Antibody Fv variants against ribonuclease H

The target was ribonuclease H, an enzyme that cleaves the RNA strand of RNA–DNA hybrids. The modelled site covered several strands, the adjoining loops and part of a helix, and mixed aromatic side chains with charged ones, many of them acidic. All structures and outcomes here came from prediction, not from measurement.

Target sequence: MKQVDIFTDGACSGNPGPGGWGAVLRYGDKEKELFGGEAETTNNRMELMAAISSLNALKSPCEVNLYTDSKYVMDGISKWIFGWKKNGWKTADKKPVKNAELWQALEEARNRHQVTLHWVKGHAGHPENERADELARKGMEPFKRK

Starting Fv: VH: QVQLQESGPGLVKPSETLSLTCTVSGFSITKYYWHWVRQAPGKGLEWLGVIESKGKTNYNTPFTSRLTISVDTSKNQFSLKLSSVTAADTAVYYCARLDFIYFGHWGQGTLVTVSS VL: EIVLTQSPDFQSVTPKEKVTITCRASQSVDTYLHWYQQKPDQSPKLLIKHAKQLLSGIPSRFSGSGSGTDFTLTINSLEAEDAATYYCQQYDKYILTFGQGTKLEIK

Folding the sequences together gives this model.
């Protein structure tokens, strides 16, 4: 099984507003850069999209280290998702879980692999994180135009 | 393939400046952080410092007054200068690439002897 | 600064036996503890990342465990070529340290 490191970031101009996501995928000495964007989104949605899109780009099952500075993504996968799945993706108030469709996509994507999620507090100043941020901003740029 | 190769004089006189260059091949030097690590004979590994992709440096505390790390992006090289050397600076010097939080790539190492 | 203390400093070992090396951090490093092997006159070689993730091409007799402050490198059935010095390492935003090393020699 291939060992892949994935570095993700999301960005948004406004909340909601134009947003982008970026990812760097590393397999040995090889790297792949991914990015995308949306005209009306949030930072949390772009953080989720970075994780989803990067995992879906893997063509076969992999052992994955996924790095994020998003506490939202980390807490969702490590804590909240268990209750959401049990309660049919509803809150205690019977309302849909916020971003439920993206959380479901993320769960499906990570279940195709052996994913370890790493929350790297303050990983600003790492070149991989800076590259993912640049990709996120690149992905957002077309949507900042009228 | 990413490869790192140290070069420079193997003998330096006390009080002079030790100067080494690391040549990087197989990847752009601007996409990673680059480190110097040394190892005195029979001793452990000692981290000296890092240069970031945009030229900012961070040095291990004992070396802040003597160490300069620099980058030449046109040659895909980064360099080390250690001033006012003594016999305690005799070591094998390694350049290394940090792959996020661990060293995945090392040069072969070059021995520098400080002797009169 | 995070200090990494390895144990033992030196061990004379018999082939095919199990060897255990420890690394203790002065502060928690979560799972961000990495292991290197250095054979005589060679550069260090990464064996294990994130406490327990064995790199591709490294023999399965090597394994790592631990989190927080206490970490272990294990060689399940020692081979002669495993005679080397082993280092643990951590990196937390420009704070990079190595353990002092553990030298294994064949009896």
């Amino acid at each position: 099984m291939k060992q892949v490191d994935i570095f993700t970031d999301g960005a948004c101009s406004g909340n909601p507003g134009p947003g982008g996501w970026g990812a760097v995928l590393r397999y040995g000495d090889k790297e792949k850069e991914l990015f995308g964007g949306e005209a009306e989104t949030t930072n949390n949605r772009m953080e989720l999209m970075a994780a989803i899109s990067s995992l879906n780009a893997l063509k076969s099952p992999c052992e994955v280290n996924l790095y994020t500075d998003s506490k939202y993504v980390m807490d969702g996968i490590s804590k909240w998702i268990f209750g959401w799945k049990k309660n049919g993706w509803k809150t205690a108030d019977k309302k849909p879980v916020k971003n439920a469709e993206l959380w479901q996509a993320l769960e499906e994507a990570r279940n195709r692999h052996q994913v370890t999620l790493h929350w790297v507090k303050g990983h600003a100043g790492h070149p991989e994180n800076e590259r993912a941020d640049e990709l996120a901003r690149k992905g957002m740029e077309p949507f900042k135009r009228k | 393939q990413v490869q790192l190769q140290e070069s420079g004089p193997g003998l330096v006189k006390p009080s002079e400046t030790l100067s080494l260059t690391c040549t990087v091949s197989g990847f752009s030097i601007t996409k990673y952080y680059w480190h110097w690590v040394r190892q005195a004979p029979g001793k452990g590994l000692e981290w000296l410092g890092v240069i970031e992709s945009k030229g900012k440096t961070n040095y291990n505390t004992p070396f802040t007054s003597r160490l300069t790390i620099s980058v030449d992006t046109s040659k895909n090289q980064f360099s080390l200068k250690l001033s006012s050397v003594t016999a305690a600076d005799t070591a094998v010097y390694y350049c290394a690439r940090l792959d996020f939080i661990y060293f995945g790539h090392w040069g072969q190492g070059t021995l520098v002897t400080v002797s009169s | 600064e995070i200090v990494l203390t390895q144990s033992p400093d030196f061990q004379s070992v018999t082939p095919k036996e199990k060897v255990t090396i420890t690394c203790r951090a002065s502060q928690s490093v979560d799972t961000y503890l990495h292991w290197y092997q250095q054979k005589p006159d060679q550069s260090p070689k990464l064996l294990i990342k994130h406490a327990k993730q064995l790199l591709s091409g490294i023999p399965s007799r090597f394994s790592g465990s631990g989190s927080g402050t206490d970490f272990t490198l294990t060689i399940n059935s020692l081979e002669a070529e495993d005679a080397a010095t082993y280092y643990c390492q951590q990196y937390d935003k420009y704070i990079l340290t190595f353990g002092q090393g553990t030298k294994l020699e064949i009896k």

Binder residues are marked HC (heavy chain) or LC (light chain), and unmarked residues belong to the target. Numbering is sequential along each chain and follows no antibody scheme. Each variant was built on and compared with the parent, meaning the best design at that point.

1. The HC Glu52→Arg variant looked like a better binder than the parent in the prediction. Neither the glutamate nor the arginine at this CDR-H2 position made a persistent contact with the target. Elsewhere, packing was lost between HC Tyr32 and Arg26, HC Tyr33 and Gly125, and HC Phe100 and Glu128, so the contacts did not explain the gain. Reversing the charge may have suited the acidic residues of the site at longer range. The substitution was carried forward.

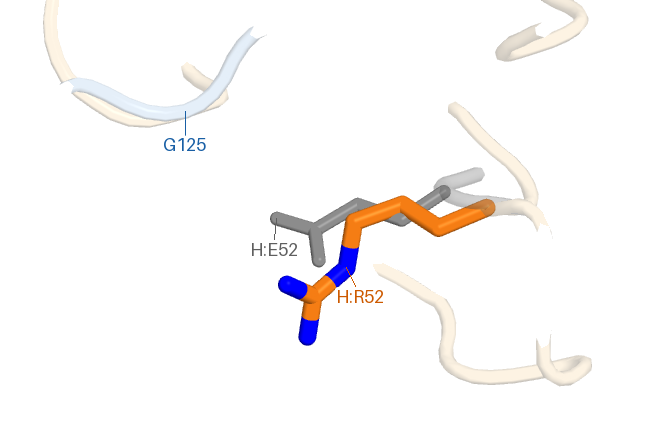
HC Glu52→Arg is shown with target Gly125, with the old side chain in gray, the new one in orange and the target in blue. Dashes in these pictures mark polar contacts in a single prediction; the text counts only contacts that most of the models share.

2. HC Ile101→Pro + LC Leu55→Met left the Fv a stronger predicted binder. In CDR-H3, the isoleucine had only grazed His126, and the proline grazed Tyr67 instead. In CDR-L2, both leucine and methionine lay just within reach of Gln3. HC Tyr32 gained packing against Glu128, the HC Phe100 backbone gained a hydrogen bond to Arg26, and HC Arg97 no longer sat near the like charge of Arg26, although HC Ser53 lost a hydrogen bond to Glu130. Proline restricts the backbone and may have held CDR-H3 in a useful shape, but the two substitutions were not tested apart. Both entered the parent.

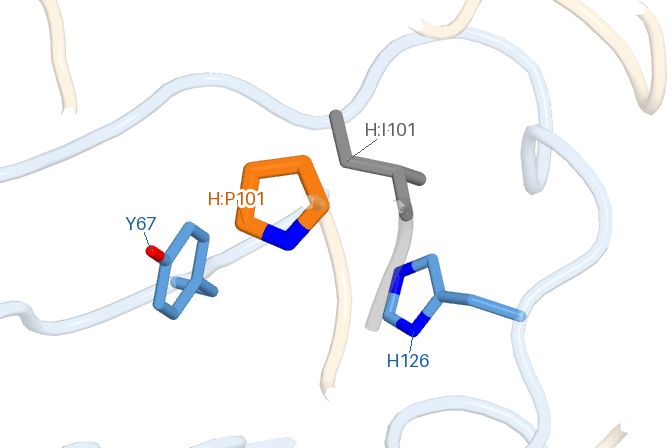
HC Ile101→Pro is shown with target Tyr67 and His126.

3. Following HC Lys31→Tyr + LC Tyr94→Ser, the complex showed essentially unchanged predicted binding. The CDR-H1 lysine had formed a salt bridge with Glu33 while lying against the positively charged Arg131. Tyrosine removed both the attraction and the repulsion, and rested against Pro127 and Arg131. In CDR-L3, the small serine gave up the tyrosine's contact with Gly125, and LC Tyr91 lost its hydrogen bond to that residue's backbone. Gains and losses may have cancelled. The parent was retained.

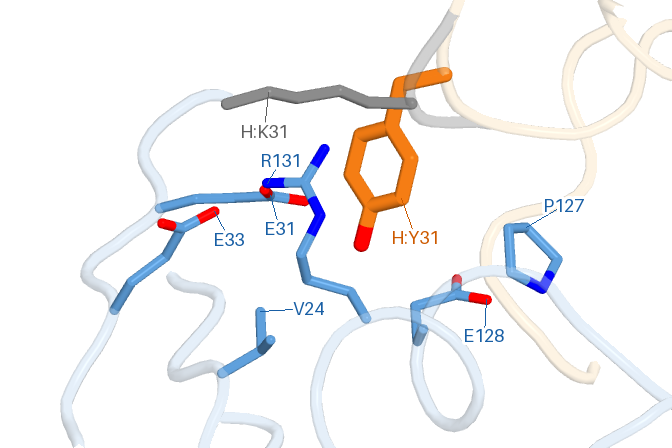
HC Lys31→Tyr is shown with target residues including Glu33, Pro127 and Arg131.

4. Variant HC Tyr102→Glu, assessed against the target, gave a large loss in predicted affinity. This CDR-H3 tyrosine had been hydrogen bonded to Asp5. The variant could not be placed reliably on the target, so its contacts were unknown. A plausible cause was that glutamate removed a hydrogen bond donor and brought a negative charge toward an aspartate. The tyrosine stayed.

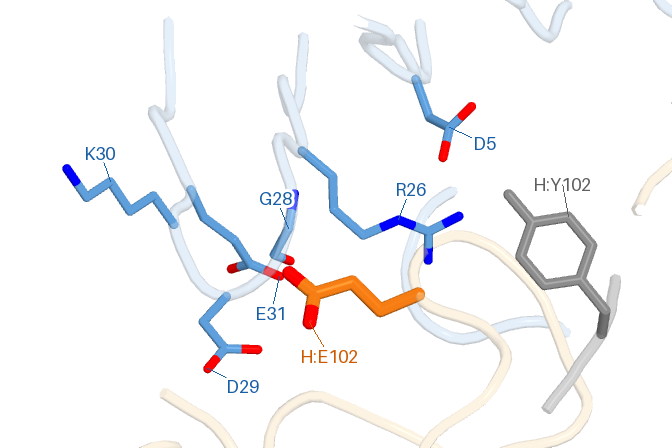
HC Tyr102→Glu, overlaid on the parent's pose, is shown with target residues including Asp5, Arg26 and Asp29.

5. The HC Arg97→Asn variant was predicted to be a far worse binder than the parent. The arginine, at the base of CDR-H3, had made only marginal contact with Gly28, and the asparagine variant yielded no trustworthy bound arrangement. So slight a contact did not account for the loss. Arginine here may have supported the loop's conformation from within the antibody, and it was kept.

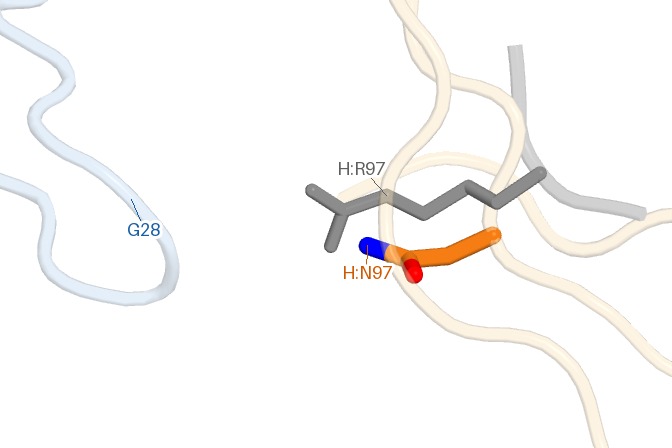
HC Arg97→Asn is shown with target Gly28.

6. HC Asp99→Tyr + HC Phe100→Tyr left the Fv about an equally good binder in the model. Where the CDR-H3 aspartate had simply lain against Arg26, HC Tyr99 packed against Arg26 and Gly28 and hydrogen bonded to Arg26 and the Gly28 backbone. HC Tyr100 preserved the phenylalanine's packing with Phe7, Tyr67 and His126 and added a hydrogen bond to His126, but lost its backbone bond to Glu128. The salt bridges from HC Lys31 to Glu33 and from LC Lys49 to Asp5 also disappeared, as did the HC Tyr102 bond to Asp5. The new contacts seemed to come at the price of old ones, and neither substitution was adopted.

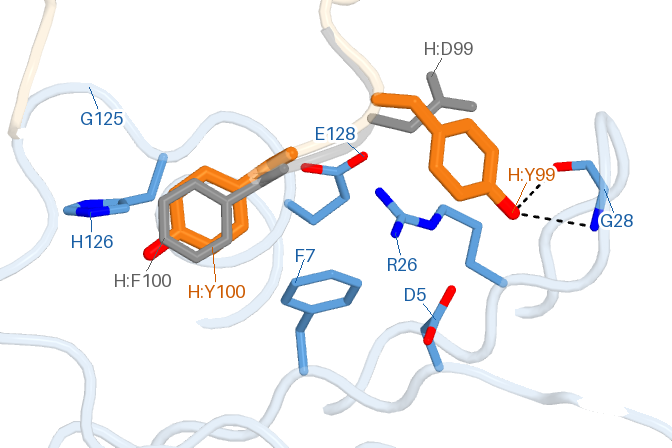
HC Asp99→Tyr + HC Phe100→Tyr is shown with target residues including Phe7, Arg26, Gly28 and His126.

7. Following HC Tyr32→Gln + LC Gln53→Thr, the complex showed impaired predicted binding. The CDR-H1 tyrosine had hydrogen bonded to Glu31 and packed against Glu31 and Glu128. Glutamine let go of Glu31, touching Pro127 and bonding to Glu128 instead. In CDR-L2, the shorter threonine lost the hydrogen bond to Asn65 and only brushed Gln3 and Glu63. HC Tyr33 gained contact with Glu130, while HC Asp99 lost contact with Arg26. Reduced reach at either substituted position could have been responsible, and the pair was dropped.

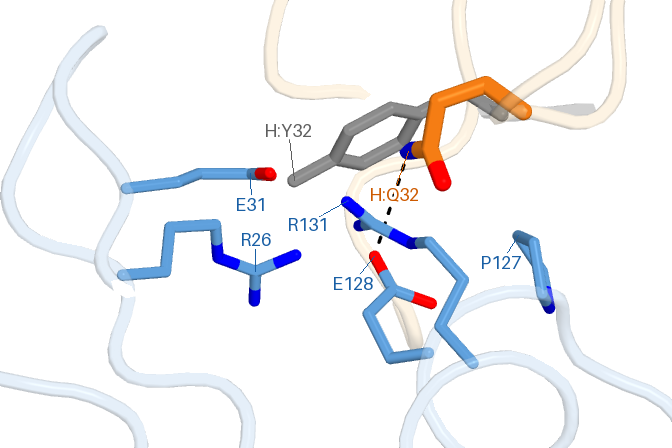
HC Tyr32→Gln is shown with target residues including Glu31, Pro127 and Glu128.

8. Variant LC His50→Asn gave a large loss in computed affinity for the target. The CDR-L2 histidine had hydrogen bonded to Tyr67 and packed against both Tyr67 and His118. Asparagine kept the hydrogen bond but none of the packing. This single substitution therefore suggested that the ring's contact with the aromatic side chains on the strands mattered, and that a polar group alone could not replace it. The histidine stayed.

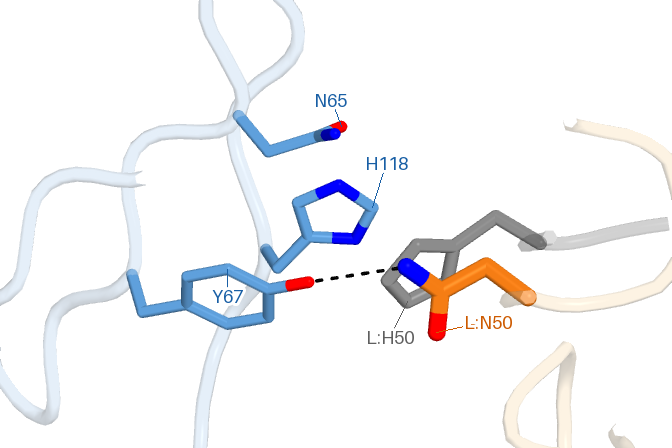
LC His50→Asn is shown with target Asn65, Tyr67 and His118.

9. The HC Ser53→Thr + HC Asp99→Asn variant looked like a better binder than the parent in the model. In CDR-H2, serine had scarcely reached Glu130, whereas threonine hydrogen bonded to it, perhaps because its branched side chain oriented the hydroxyl. In CDR-H3, asparagine lay against Arg26 as aspartate had, but without adding negative charge to a largely acidic site. HC Arg97 moved back near the like charge of Arg26. Either substitution could have supplied the gain, and both were carried forward.

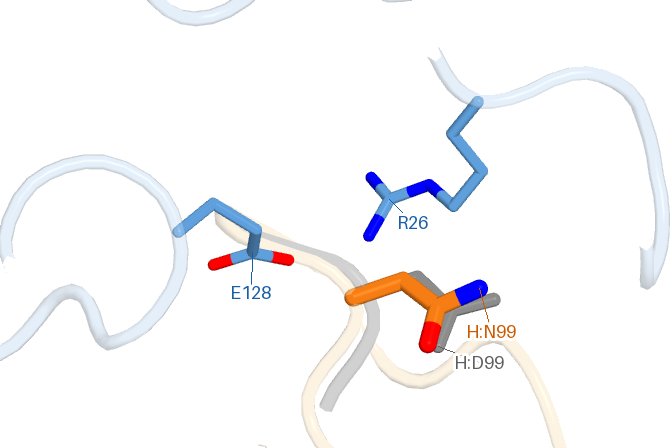
HC Asp99→Asn is shown with target Arg26 and Glu128.

10. HC Tyr32→Lys + HC Phe100→Gln left the Fv a much weaker predicted binder. Lysine exchanged the tyrosine's hydrogen bonds to Arg26 and Glu31 for salt bridges with Glu31 and Glu128, while placing its charge close to Arg26. Glutamine still touched Phe7 and His126 and added hydrogen bonds, including to Asn129, but lost the phenylalanine's packing with Tyr67 and Val120. CDR-L3 gained contacts with Gly125 and His126, whereas HC Val2 parted from Asp29 and HC Phe27 from Glu31. Polar groups are costly to remove from water, and their new bonds apparently did not make up for the missing rings. The parent was retained.

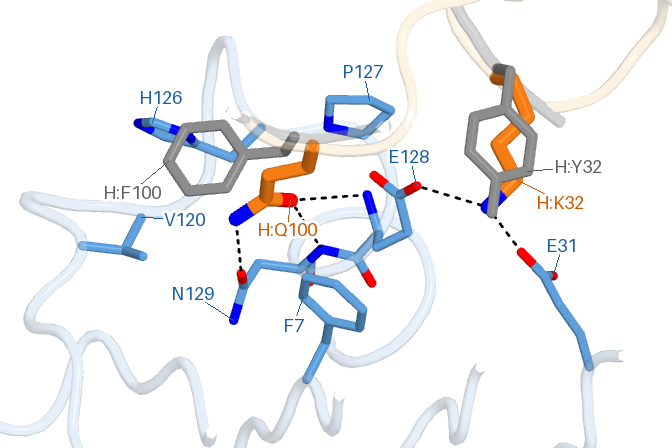
HC Tyr32→Lys + HC Phe100→Gln is shown with target residues including Phe7, Glu31, Val120, Glu128 and Asn129.

11. Following HC Phe100→Trp + LC Lys49→Gln, the modelled complex showed severely impaired binding. Tryptophan kept contact with Tyr67 and His126 but lost Phe7 and Val120, as though the larger ring could not sit where phenylalanine had. In the LC framework, neutral glutamine gave up the lysine's salt bridge with Asp5 and only skimmed Asn65 and Tyr67. The effects of ring size and lost charge could not be separated, and neither substitution was kept.

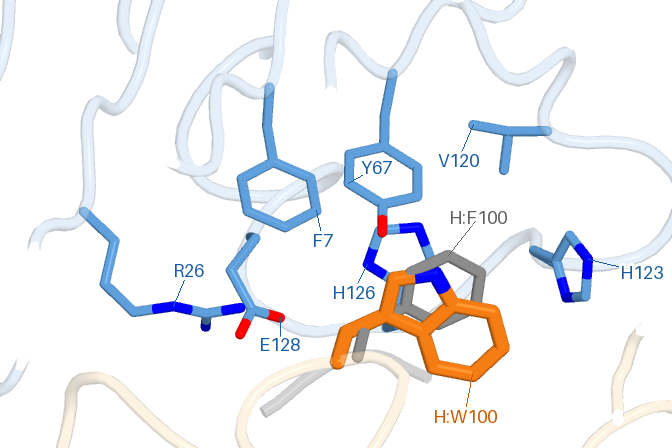
HC Phe100→Trp is shown with target residues including Phe7, Tyr67, Val120 and His126.

12. Variant LC Tyr32→Val + LC Tyr94→Ile, assessed against the target, gave a large drop in predicted affinity. In CDR-L1, valine touched His118 but could not make the tyrosine's hydrogen bond to the Trp119 backbone. In CDR-L3, isoleucine held no lasting contact where tyrosine had covered Ala124 and Gly125. Contacts also shifted farther away: HC Val2 left Asp29, for example, while HC Tyr32 met Pro127 and LC Lys49 met Gln3. The smaller, branched side chains may together have altered how the Fv sat on the target. Both tyrosines stayed.

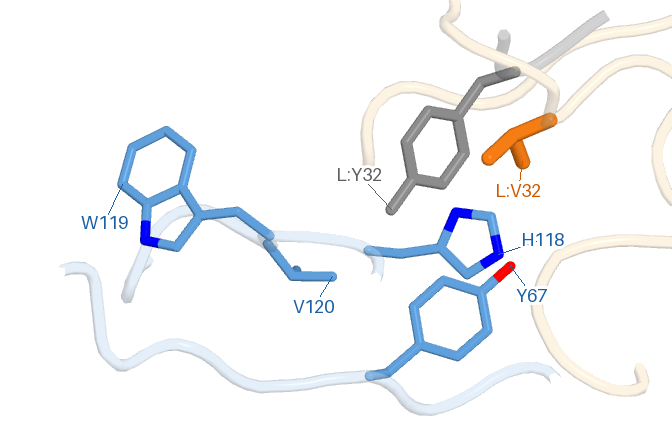
LC Tyr32→Val is shown with target Tyr67, His118, Trp119 and Val120.

13. The HC His105→Tyr variant was predicted to bind neither better nor worse than the parent. At this position near the end of CDR-H3, both side chains hydrogen bonded to Asp29, and tyrosine also packed against it. Either ring could offer a donor to the carboxylate, and the extra surface apparently added little. The histidine was retained.

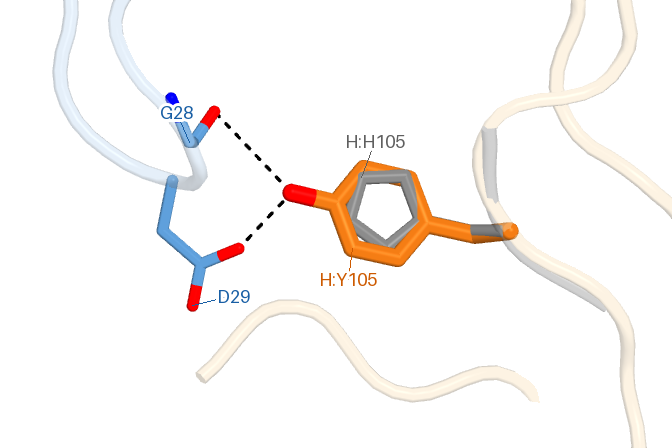
HC His105→Tyr is shown with target Gly28 and Asp29.

14. HC Phe100→Tyr + LC Tyr32→Asn left predicted binding about as good as before. HC Tyr100 lost contact with Val120 but maintained the packing with Phe7, Tyr67 and His126, along with the backbone hydrogen bond to Glu128. LC Asn32 lost the bond to the Trp119 backbone and found no regular partner. As in variant 6, tyrosine seemed an acceptable stand-in for phenylalanine, probably because the ring was the same size. The parent did not change.

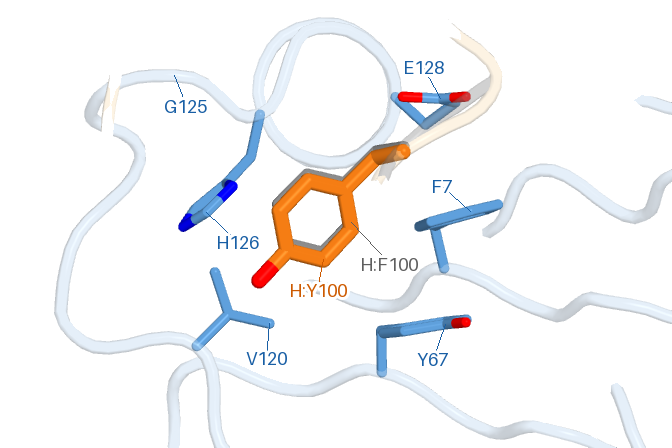
HC Phe100→Tyr is shown with target residues including Phe7, Tyr67, Val120 and His126.

15. Following LC Tyr32→Asn alone, the complex showed roughly unchanged computed binding. The hydrogen bond to the Trp119 backbone again vanished without replacement, which suggested that it was dispensable. The large loss in variant 12 thus more likely arose from LC Tyr94→Ile, from valine in particular at LC position 32, or from their combination. The asparagine was not adopted.

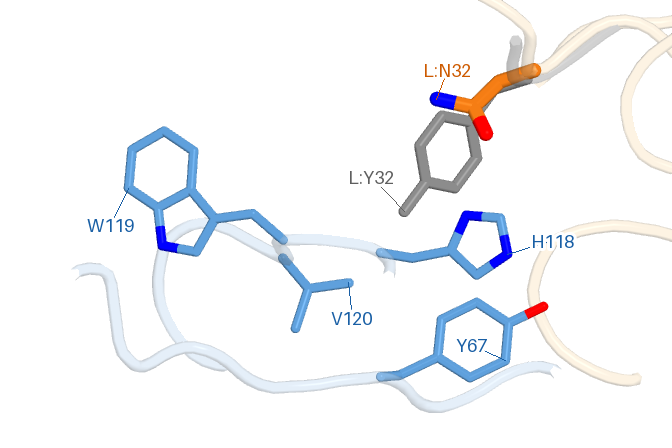
LC Tyr32→Asn is shown with target Tyr67, His118, Trp119 and Val120.

16. Variant HC Leu98→Asp gave a loss in predicted affinity for the target. The CDR-H3 leucine had lightly touched Gly125, Pro127 and Glu128, and aspartate retained only a faint contact with Glu128. Arg26 lost its hydrogen bond with HC Tyr32 and its packing with HC Asn99, although it also moved clear of HC Arg97. A carboxylate near Glu128 may have been repelled, or the leucine's hydrophobic bulk may have helped shape the loop. The leucine stayed.

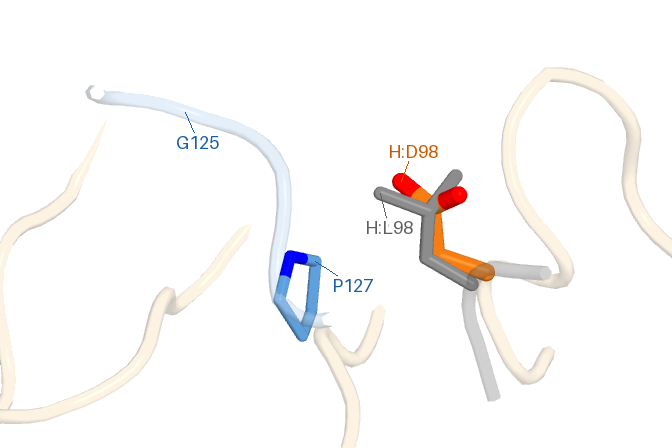
HC Leu98→Asp is shown with target Gly125 and Pro127.

17. The HC Pro101→Trp + LC Lys93→Trp variant looked like a worse binder than the parent in the prediction. The proline had rested against Tyr67, whereas HC Trp101 lay against Val120, Ala124 and His126 and hydrogen bonded to the Gly125 backbone. In CDR-L3, the lysine had only grazed Gly122, Ala124 and Gly125, while LC Trp93 packed against His123 and Ala124. HC Lys54 gained a salt bridge with Glu134 and HC Tyr32 reached Pro127, but HC Tyr33 lost Gly125. With so much contact added, the contacts did not readily explain the decline, which may have reflected crowding or the loss of proline's rigidity. The pair was dropped.

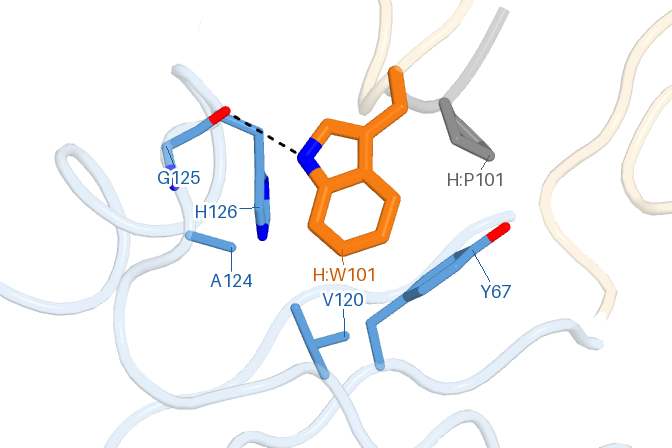
HC Pro101→Trp is shown with target Tyr67, Val120, Ala124, Gly125 and His126.

The best design overall was variant 9, which carried HC Glu52→Arg + HC Ser53→Thr + HC Asp99→Asn + HC Ile101→Pro + LC Leu55→Met. It was predicted to bind far better than the starting Fv, and its interface was modelled with confidence.

Final Fv: VH: QVQLQESGPGLVKPSETLSLTCTVSGFSITKYYWHWVRQAPGKGLEWLGVIRTKGKTNYNTPFTSRLTISVDTSKNQFSLKLSSVTAADTAVYYCARLNFPYFGHWGQGTLVTVSS VL: EIVLTQSPDFQSVTPKEKVTITCRASQSVDTYLHWYQQKPDQSPKLLIKHAKQLMSGIPSRFSGSGSGTDFTLTINSLEAEDAATYYCQQYDKYILTFGQGTKLEIK

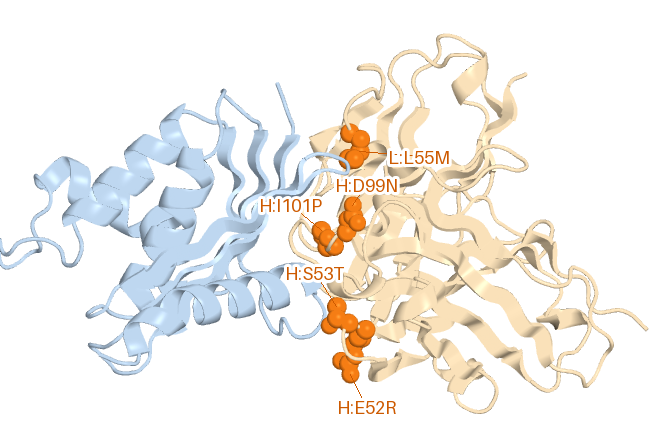
The whole final complex is shown with the target in pale blue, the binder in pale orange and the side chains that differ from the start as orange spheres.

Against this target, the predictions favored rings of suitable size on the patch formed by Phe7, Tyr67, His118, Val120 and His126. That meant histidine at LC position 50 and phenylalanine or tyrosine at HC position 100. Around the patch they favored hydrogen bond donors and positive charges facing the target's carboxylates: HC Tyr102 and LC Lys49 at Asp5, HC Tyr32 at Glu31, HC Thr53 at Glu130, and histidine or tyrosine at HC position 105 beside Asp29. Single substitutions supported the importance of LC His50 and HC Tyr102, while the case for HC Phe100, HC Tyr32, HC Thr53 and LC Lys49 rested on paired changes.

The predictions also favored residues with little direct contact, namely arginine at HC positions 52 and 97 and leucine at HC position 98, along with HC Asn99, HC Pro101 and LC Met55 as members of pairs. They disfavored acidic replacements at HC positions 98 and 102 and a ringless amide at LC position 50. They also went against the pairs that put glutamine or lysine at HC position 32, glutamine at HC position 100, tryptophan into CDR-H3, or branched aliphatic side chains at LC positions 32 and 94. Added bulk and extra hydrogen bonds brought no predicted benefit when they displaced the existing ring packing or the contacts with Asp5.